The difficulty with this site is that it is two surfaces in one. Much of it is greasy, with exposed aromatic and aliphatic side chains that reward a well-shaped hydrophobic partner. Threaded through that are charged and amide side chains, plus a glycine-rich loop with few side chains to hold. A binder has to bury oily groups without stranding polar ones. The target is the Cyanophage baseplate Pam3 plug gp18 domain-containing protein, and the binder is a nanobody. Everything here is computed, not measured: an interface score from a structure prediction model, rather than an assay, decides each verdict, and the structures are models too.

Target sequence: MQAINLNPVPNQSIAFNVDGAYWQVHLFQSLAFVCADVTRNGVALVTGVRCFVGQPLIPYSYLSEPNFGNFVFDNEVDWRNFGTSCNLFYLEKKETEQFELLRLNGGASTV
Starting nanobody sequence: QVQLVESGGGLVQPGRSLRLSCAASGYDFDLLVLAWYRQAPGKQRELVASIFSDGSPYYADSVKGRFTISRDNGKNTVYLQMNSLKPEDTAVYYCNVFAFGYWGQGTQVTVSS

Backbone model:
Amino acid sequence: MQAINLNPVPNQSIAFNVDGAYWQVHLFQSLAFVCADVTRNGVALVTGVRCFVGQPLIPYSYLSEPNFGNFVFDNEVDWRNFGTSCNLFYLEKKETEQFELLRLNGGASTV
Amino acid sequence: QVQLVESGGGLVQPGRSLRLSCAASGYDFDLLVLAWYRQAPGKQRELVASIFSDGSPYYADSVKGRFTISRDNGKNTVYLQMNSLKPEDTAVYYCNVFAFGYWGQGTQVTVSS
Repeated sequence: MQAINLNPVPNQSIAFNVDGAYWQVHLFQSLAFVCADVTRNGVALVTGVRCFVGQPLIPYSYLSEPNFGNFVFDNEVDWRNFGTSCNLFYLEKKETEQFELLRLNGGASTV
Repeated sequence: QVQLVESGGGLVQPGRSLRLSCAASGYDFDLLVLAWYRQAPGKQRELVASIFSDGSPYYADSVKGRFTISRDNGKNTVYLQMNSLKPEDTAVYYCNVFAFGYWGQGTQVTVSS
């Protein structure tokens, strides 16, 4: 997995290459939540998804078998803590699959 | 459901080594994605290392080449081998499931001459 460099600001757009693709992530505060827009190789995958700790940003429901990974926040999502206690990680496909198995089997469901 | 117990902290001199242990129970250890975090005085908690169920590791840049995370599935235990310790490594170290919001008491590591 790879850490994504964030600034502690309420609105930012970042672009980077990871896992053989060009990604664009827009993080913005909307009322009580940080929301995200995620684009891969010019294709919007999600728009305005609410960000929560341990919840992958890209919903799997529309993709039967994606060949790419996902993004996960490692702590409670607060833009004031970006780059310190709140960090965004890109998980490769196999890492995402292992993490999703953990979530589905209740290892994290009681949090 | 998951129970995590950290151990192995202590006071050590700079340049020495320490090994932290994290024993897990209450869930299938083979499915856990485990991580070590640390919090230094007056600083925010930070991710130090993580290990996926297949043994794939991640390391923060500040500890790369000095720290090694490993797992023993036969003992339901994750280890953090900390070599070449520096005063900057002084912190409370926490074992947790990666990206979970629960925090135990941790184990204190103090690096001081």

Numbering runs sequentially along each chain, so it won't match the usual antibody schemes. In the starting model, the binder's first loop (CDR1) lies near target Leu102, Asn105 and Gly107. The second (CDR2) meets target Met1, Lys94, Glu95 and Gln98. The short third loop (CDR3) sits among target Met1, Asp74, Phe89 and Phe99. That start is the first parent sequence.

The first variant carries three mutations: Y27H in CDR1, with F98Y and Y102V in CDR3. Scoring Y27H, F98Y and Y102V together suggests much poorer binding to the target. In the parent sequence, binder Tyr27 packs against target Leu102, Asn105 and Gly107, while binder Phe98 packs against target Met1, Asp74, Phe89 and Phe99. Binder Tyr102 has no steady contact. The model can't place the variant reliably, so there are no new contacts to read, and the trio can't be untangled from this result. The parent sequence stays.

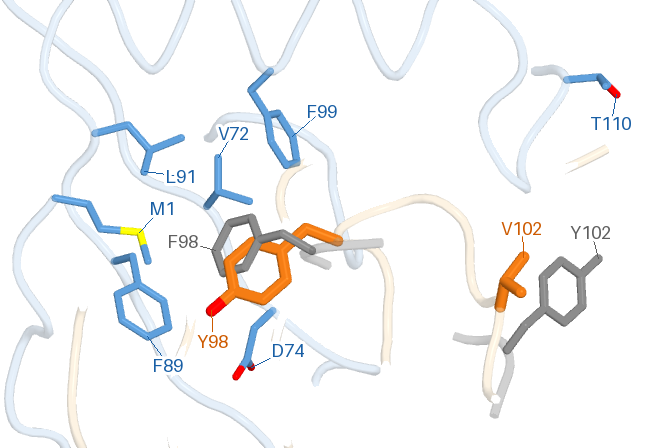
Close-up of F98Y and Y102V, with the old side chains gray, the new ones orange and target residues including Met1, Asp74, Phe89 and Phe99 blue. Only one of the repeated predictions is pictured each time, with dashes for its possible hydrogen bonds; only those that persist from model to model count as bonds in the text.

Next, Y27R alone, in CDR1. For binding to the target, Y27R is predicted to be neutral. Binder Tyr27 gives up its packing on target Leu102, Asn105 and Gly107, and Arg27 finds no steady partner. Elsewhere, binder Leu32 picks up target Leu102 as binder Val33 lets go of it, which may be why the loss costs so little. The parent sequence is unchanged.

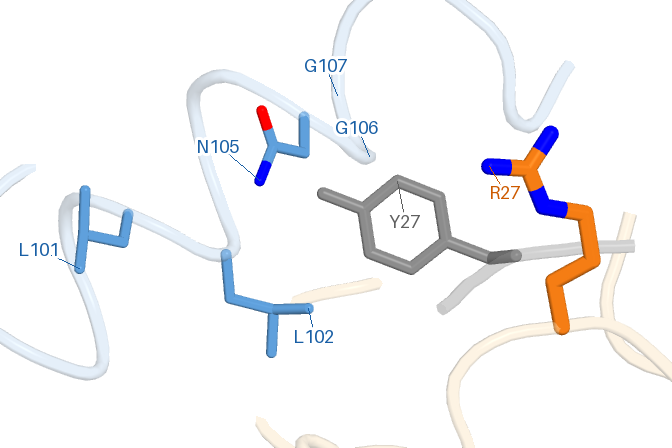
Close-up of Y27R, with target Leu101, Leu102, Asn105, Gly106 and Gly107 drawn.

Now F98S, in the middle of CDR3. Introduce F98S and what you get is a large predicted decline in binding. Binder Phe98 is the side chain resting on target Met1, Asp74, Phe89 and Phe99, and with Ser98 the model no longer settles on a trustworthy pose. The likely reason is size and greasiness: serine is too small and too polar to replace a phenyl ring among those residues. The mutation is dropped.

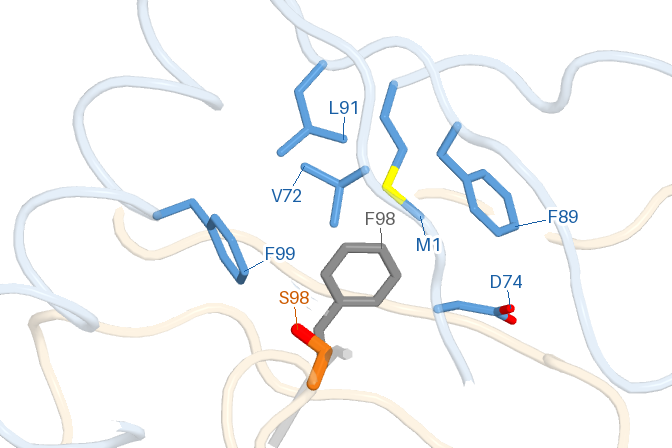
Close-up of F98S laid onto the earlier design's pose, with target Met1, Val72, Asp74, Phe89, Leu91 and Phe99 drawn.

Another triple follows: L32Y in CDR1, with F98N and Y102F in CDR3. Carrying L32Y, F98N and Y102F, the binder is predicted to bind far worse than the running best. Binder Leu32 only grazes target Leu102 beforehand, and binder Tyr102 again has no steady contact, so Phe98 is the one with substantial packing to lose. Asparagine is polar where that ring was greasy, which may be the main problem, but the three changes arrive together and the variant has no dependable pose. None is kept.

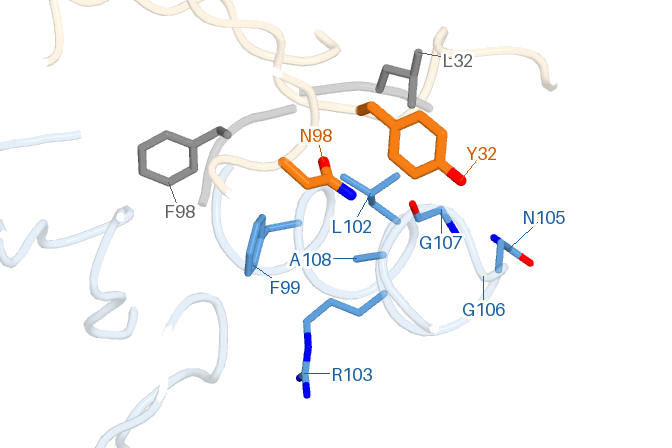
Close-up of F98N and L32Y laid onto the earlier design's pose, with target residues including Phe99, Leu102, Arg103 and Asn105 drawn.

In CDR2, the next variant is F52Y. Scoring F52Y suggests poorer binding to the target. Binder Phe52 packs on target Met1, Leu91, Glu95 and Gln98; Tyr52 keeps only Met1 and Glu95. Binder Ser53 also loses its backbone hydrogen bond to target Gln98. My inference is that the bulkier, more polar ring fits less comfortably here. Phe52 remains in the parent sequence.

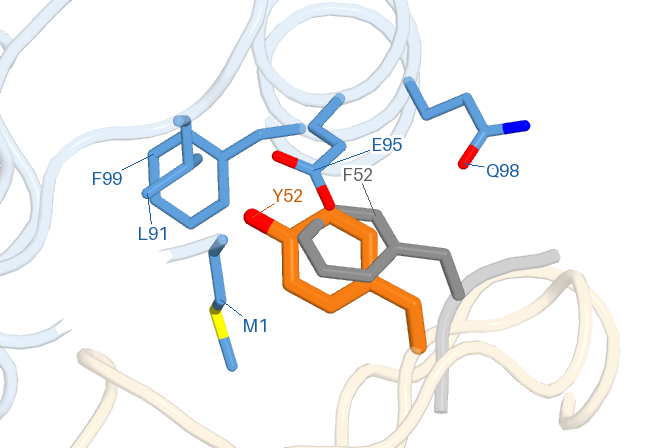
Close-up of F52Y, with target Met1, Leu91, Glu95, Gln98 and Phe99 drawn.

Two positions along is D54L. For binding to the target, D54L is predicted to be beneficial. On paper it gives up a lot: binder Asp54 has a salt bridge with target Lys94 and a hydrogen bond to target Gln98. Leu54 keeps contact with Gln98 through a backbone hydrogen bond, and binder Phe100 gains packing on target Phe99 and Arg103. One plausible reason is that an uncharged side chain pays less to shed its water than a charged one does. D54L goes into the parent sequence.

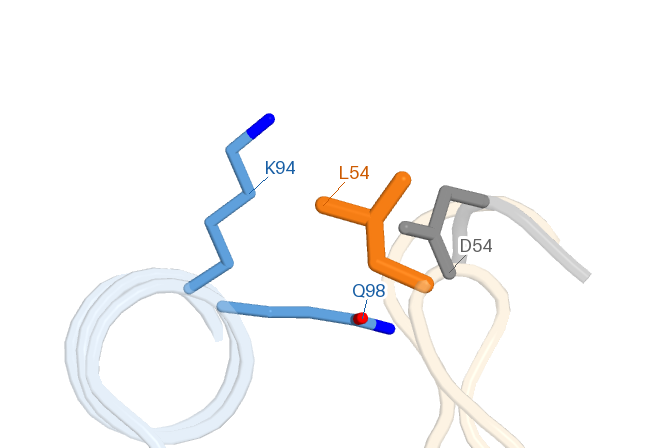
Close-up of D54L, with target Lys94 and Gln98 drawn.

Back in CDR1, D30M swaps an acid for a flexible greasy side chain. Introduce D30M and what you get is no predicted shift in binding. Binder Asp30 only skims target Gln98, and Met30 does the same. With so little contact on either side, there is little for the swap to change. Asp30 stays.

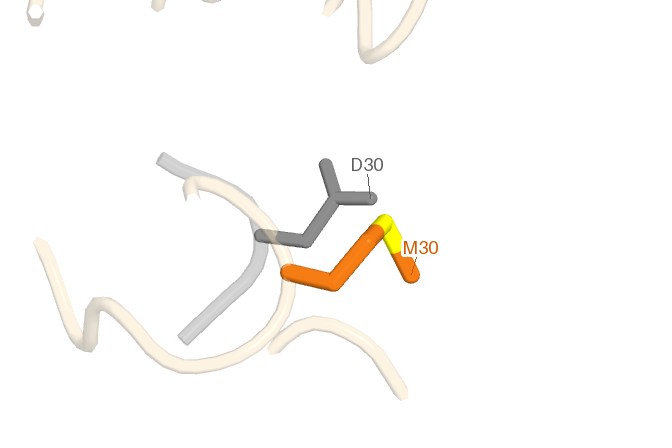
Close-up of D30M, where no target residue is close enough to be drawn.

The next variant combines Y27W and V33F in CDR1 with S50Q in CDR2. Carrying Y27W, V33F and S50Q, the binder is predicted to bind better than the running best. Binder Tyr27 had packed on target Leu102, Asn105 and Gly106, with side-chain hydrogen bonds to the backbone of the last two; Trp27 packs on target Gly107 instead. Binder Phe33 now reaches target Glu95 and Phe99 as well as Gln98, and Gln50 packs on target Phe89, where Ser50 had only brushed Met1. Added bulk at 33 and 50 may help, but the set can't be split from this result. All three join the parent sequence.

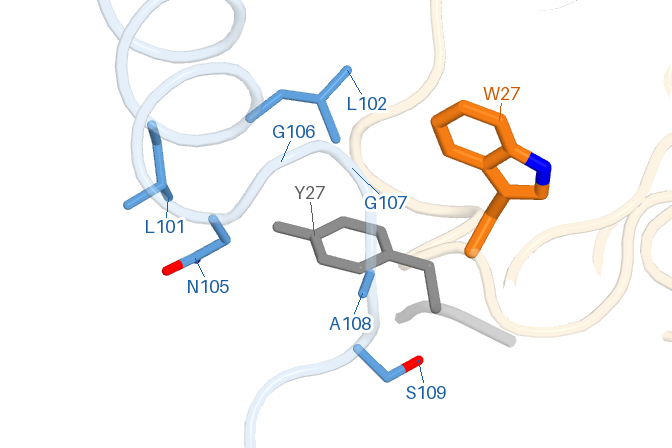
Close-up of Y27W, with target residues including Leu102, Asn105, Gly106 and Gly107 drawn.

In CDR3, A99L enlarges a small residue. Scoring A99L suggests much poorer binding to the target. Binder Ala99 packs on target Asp74 and Phe99, and its backbone hydrogen-bonds with the backbone of Asp74. Leu99 touches target Gly54, Val72 and Phe99, but the Asp74 bond is gone. More greasy contact doesn't rescue it, probably because the larger side chain doesn't fit without disturbing the loop. Ala99 stays.

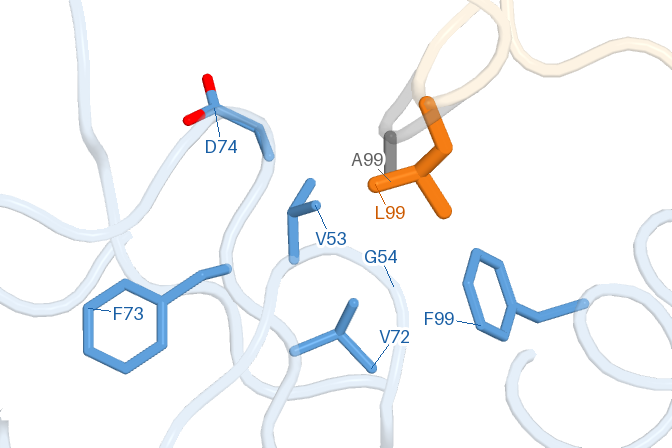
Close-up of A99L, with target Val53, Gly54, Val72, Phe73, Asp74 and Phe99 drawn.

Position 98 comes up again, now with an acid: F98D. For binding to the target, F98D is predicted to be strongly detrimental. In the current parent sequence, binder Phe98 packs on target Val72, Asp74, Phe89, Leu91 and Phe99. Asp98 leaves the model without a believable pose. A negative charge is a poor match for that mostly greasy group, and target Asp74 is itself acidic. Phe98 stays.

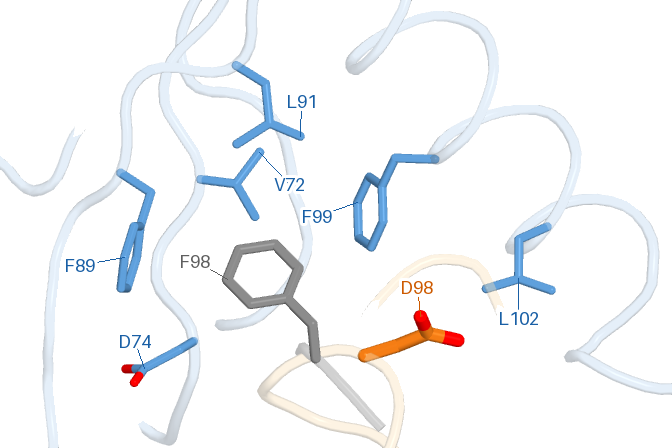
Close-up of F98D laid onto the earlier design's pose, with target residues including Val72, Asp74, Phe89, Leu91 and Phe99 drawn.

L31G strips a CDR1 side chain away. Introduce L31G and what you get is a predicted decline in binding. Binder Leu31 packs on target Gln98, Leu101 and Leu102 and makes a backbone hydrogen bond to Gln98; Gly31 merely skims Gln98 and Leu102. Glycine has no side chain to bury against those leucines, which probably accounts for much of the loss. Leu31 is retained.

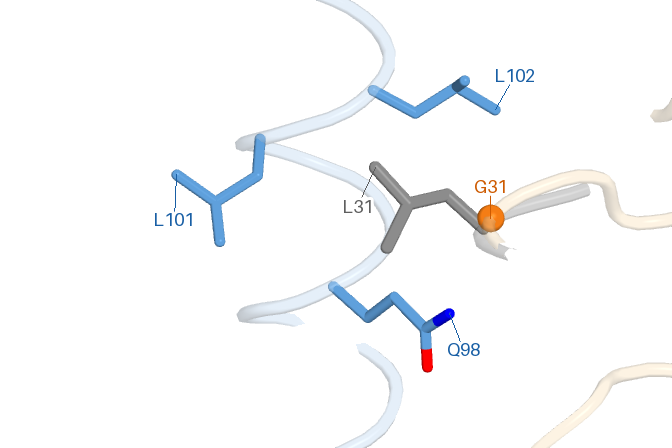
Close-up of L31G, with target Gln98, Leu101 and Leu102 drawn.

F33I then tests one member of the earlier trio. Carrying F33I, the binder is predicted to bind like the running best. Binder Phe33 packs on target Glu95, Gln98 and Phe99, while Ile33 moves its packing to target Met1. Binder Phe52 and Leu54 pick up contacts with target Gln98 and Lys94 respectively. Both side chains are greasy, and that may be enough here. Phe33 stays in the parent sequence.

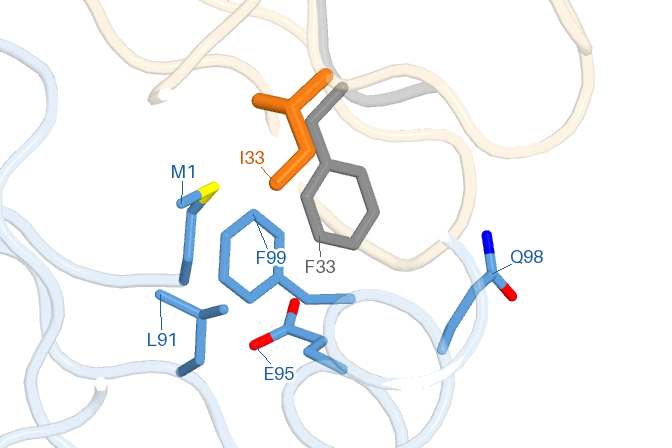
Close-up of F33I, with target Met1, Leu91, Glu95, Gln98 and Phe99 drawn.

A99G goes the other way from A99L, shrinking the residue. Scoring A99G suggests better binding to the target. The packing of binder Ala99 on target Asp74 and Phe99 disappears, but Gly99 keeps the backbone-to-backbone hydrogen bond with Asp74. Given what leucine does here, the simplest reading is that this spot favors minimal bulk. A99G is carried forward.

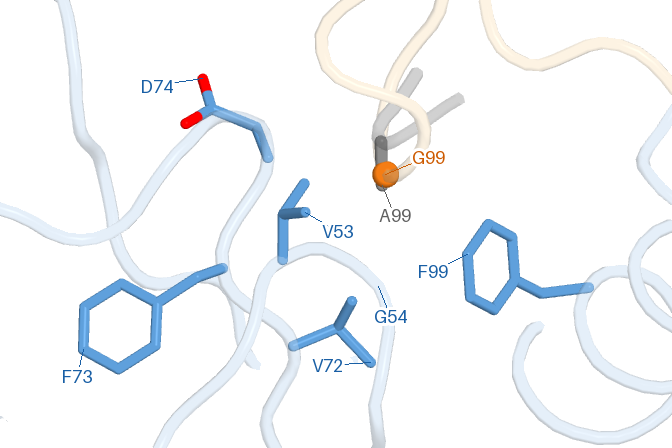
Close-up of A99G, with target Val53, Gly54, Val72, Phe73, Asp74 and Phe99 drawn.

F52T replaces the CDR2 aromatic with something much smaller. For binding to the target, F52T is predicted to be beneficial. Binder Phe52 packs on target Met1 and Glu95 in this parent sequence, and Thr52 keeps only Met1. Around it, binder Leu54 gains packing on target Gln98, and binder Asp28 gains a hydrogen bond to target Asn105, though binder Leu31 loses its contacts with Gln98. A smaller side chain may simply leave the neighbors more room. F52T is kept.

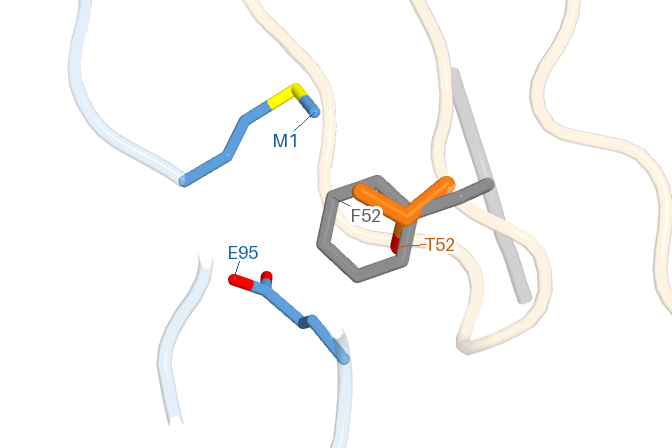
Close-up of F52T, with target Met1 and Glu95 drawn.

At the tip of CDR3 comes F100Q. Introduce F100Q and what you get is a predicted decline in binding. Binder Phe100 packs on target Leu102, Arg103, Gly106 and Gly107; Gln100 makes only glancing contact with target Val53, Asp74, Leu102 and Gly106. A polar amide is a weak stand-in for an aromatic ring against this surface. Phe100 stays.

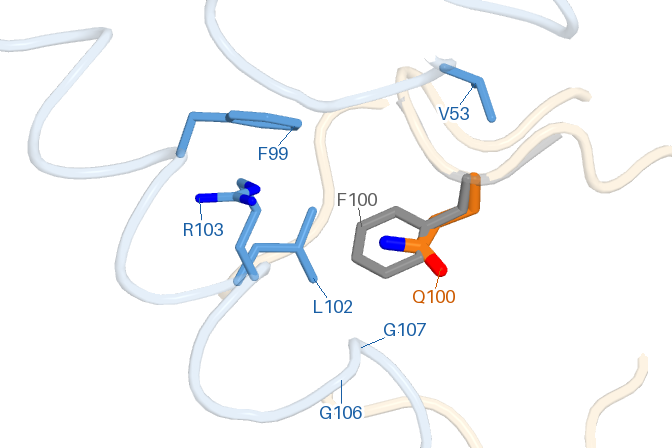
Close-up of F100Q, with target Val53, Phe99, Leu102, Arg103, Gly106 and Gly107 drawn.

Then D28L, in CDR1. Carrying D28L, the binder is predicted to bind far worse than the running best. Binder Asp28 hydrogen-bonds to target Asn105 and pairs backbone to backbone with target Gly107. Leu28 leaves no confidently modelled pose. Leucine's side chain can't hydrogen-bond, so the link to Asn105 has no obvious replacement. Asp28 stays.

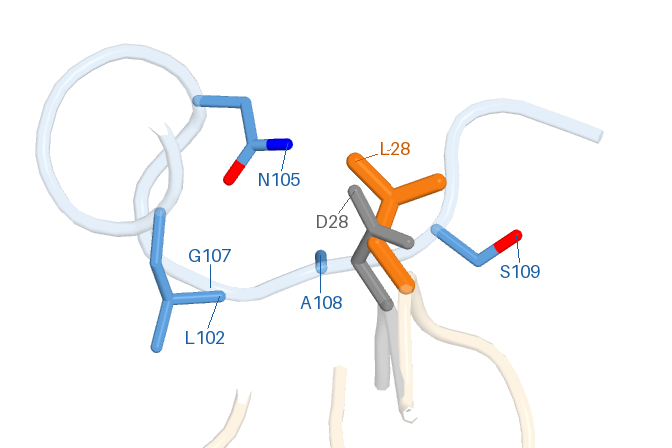
Close-up of D28L laid onto the earlier design's pose, with target Leu102, Asn105, Gly107, Ala108 and Ser109 drawn.

That was the last variant. The overall best is therefore the parent sequence with D54L, Y27W, V33F, S50Q, A99G and F52T, predicted to bind far better than the starting nanobody.

Final nanobody sequence: QVQLVESGGGLVQPGRSLRLSCAASGWDFDLLFLAWYRQAPGKQRELVAQITSLGSPYYADSVKGRFTISRDNGKNTVYLQMNSLKPEDTAVYYCNVFGFGYWGQGTQVTVSS

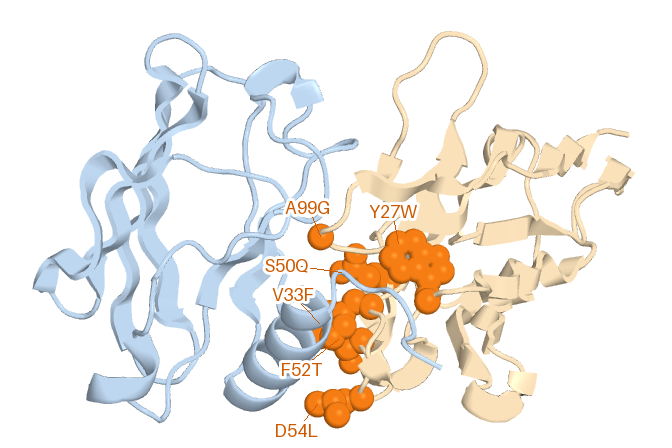
The whole final complex, with the target pale blue, the binder pale orange and the side chains that differ from the start as orange spheres.

So what does this target want? The predictions favor a greasy CDR3 anchored by Phe98, in the pocket formed by target Met1, Val72, Phe89, Leu91 and Phe99. Serine and aspartate each fail there alone, and tyrosine and asparagine appear only in failed combinations, so avoid polar replacements. Next to it, keep position 99 tiny: glycine beats alanine, leucine is costly, and the backbone bond to target Asp74 seems worth protecting. Position 100 favors an aromatic over an amide, against target Leu102 and its neighbors.

In CDR1, favor leucine over glycine at 31, and keep Asp28 for its polar link to target Asn105. Position 33 accepts phenylalanine or isoleucine equally well. Position 27 looks tolerant, since arginine matches tyrosine, and the share of Trp27 in its winning trio is unknown. So is that of Gln50. In CDR2, leucine is favored over aspartate at 54 despite the lost salt bridge, and position 52 prefers small threonine to phenylalanine, with tyrosine worse than phenylalanine in an earlier parent sequence. The broad lesson is to put bulk where the greasy pocket takes it, keep polarity where it has a partner, and not assume that more contacts mean better predicted binding.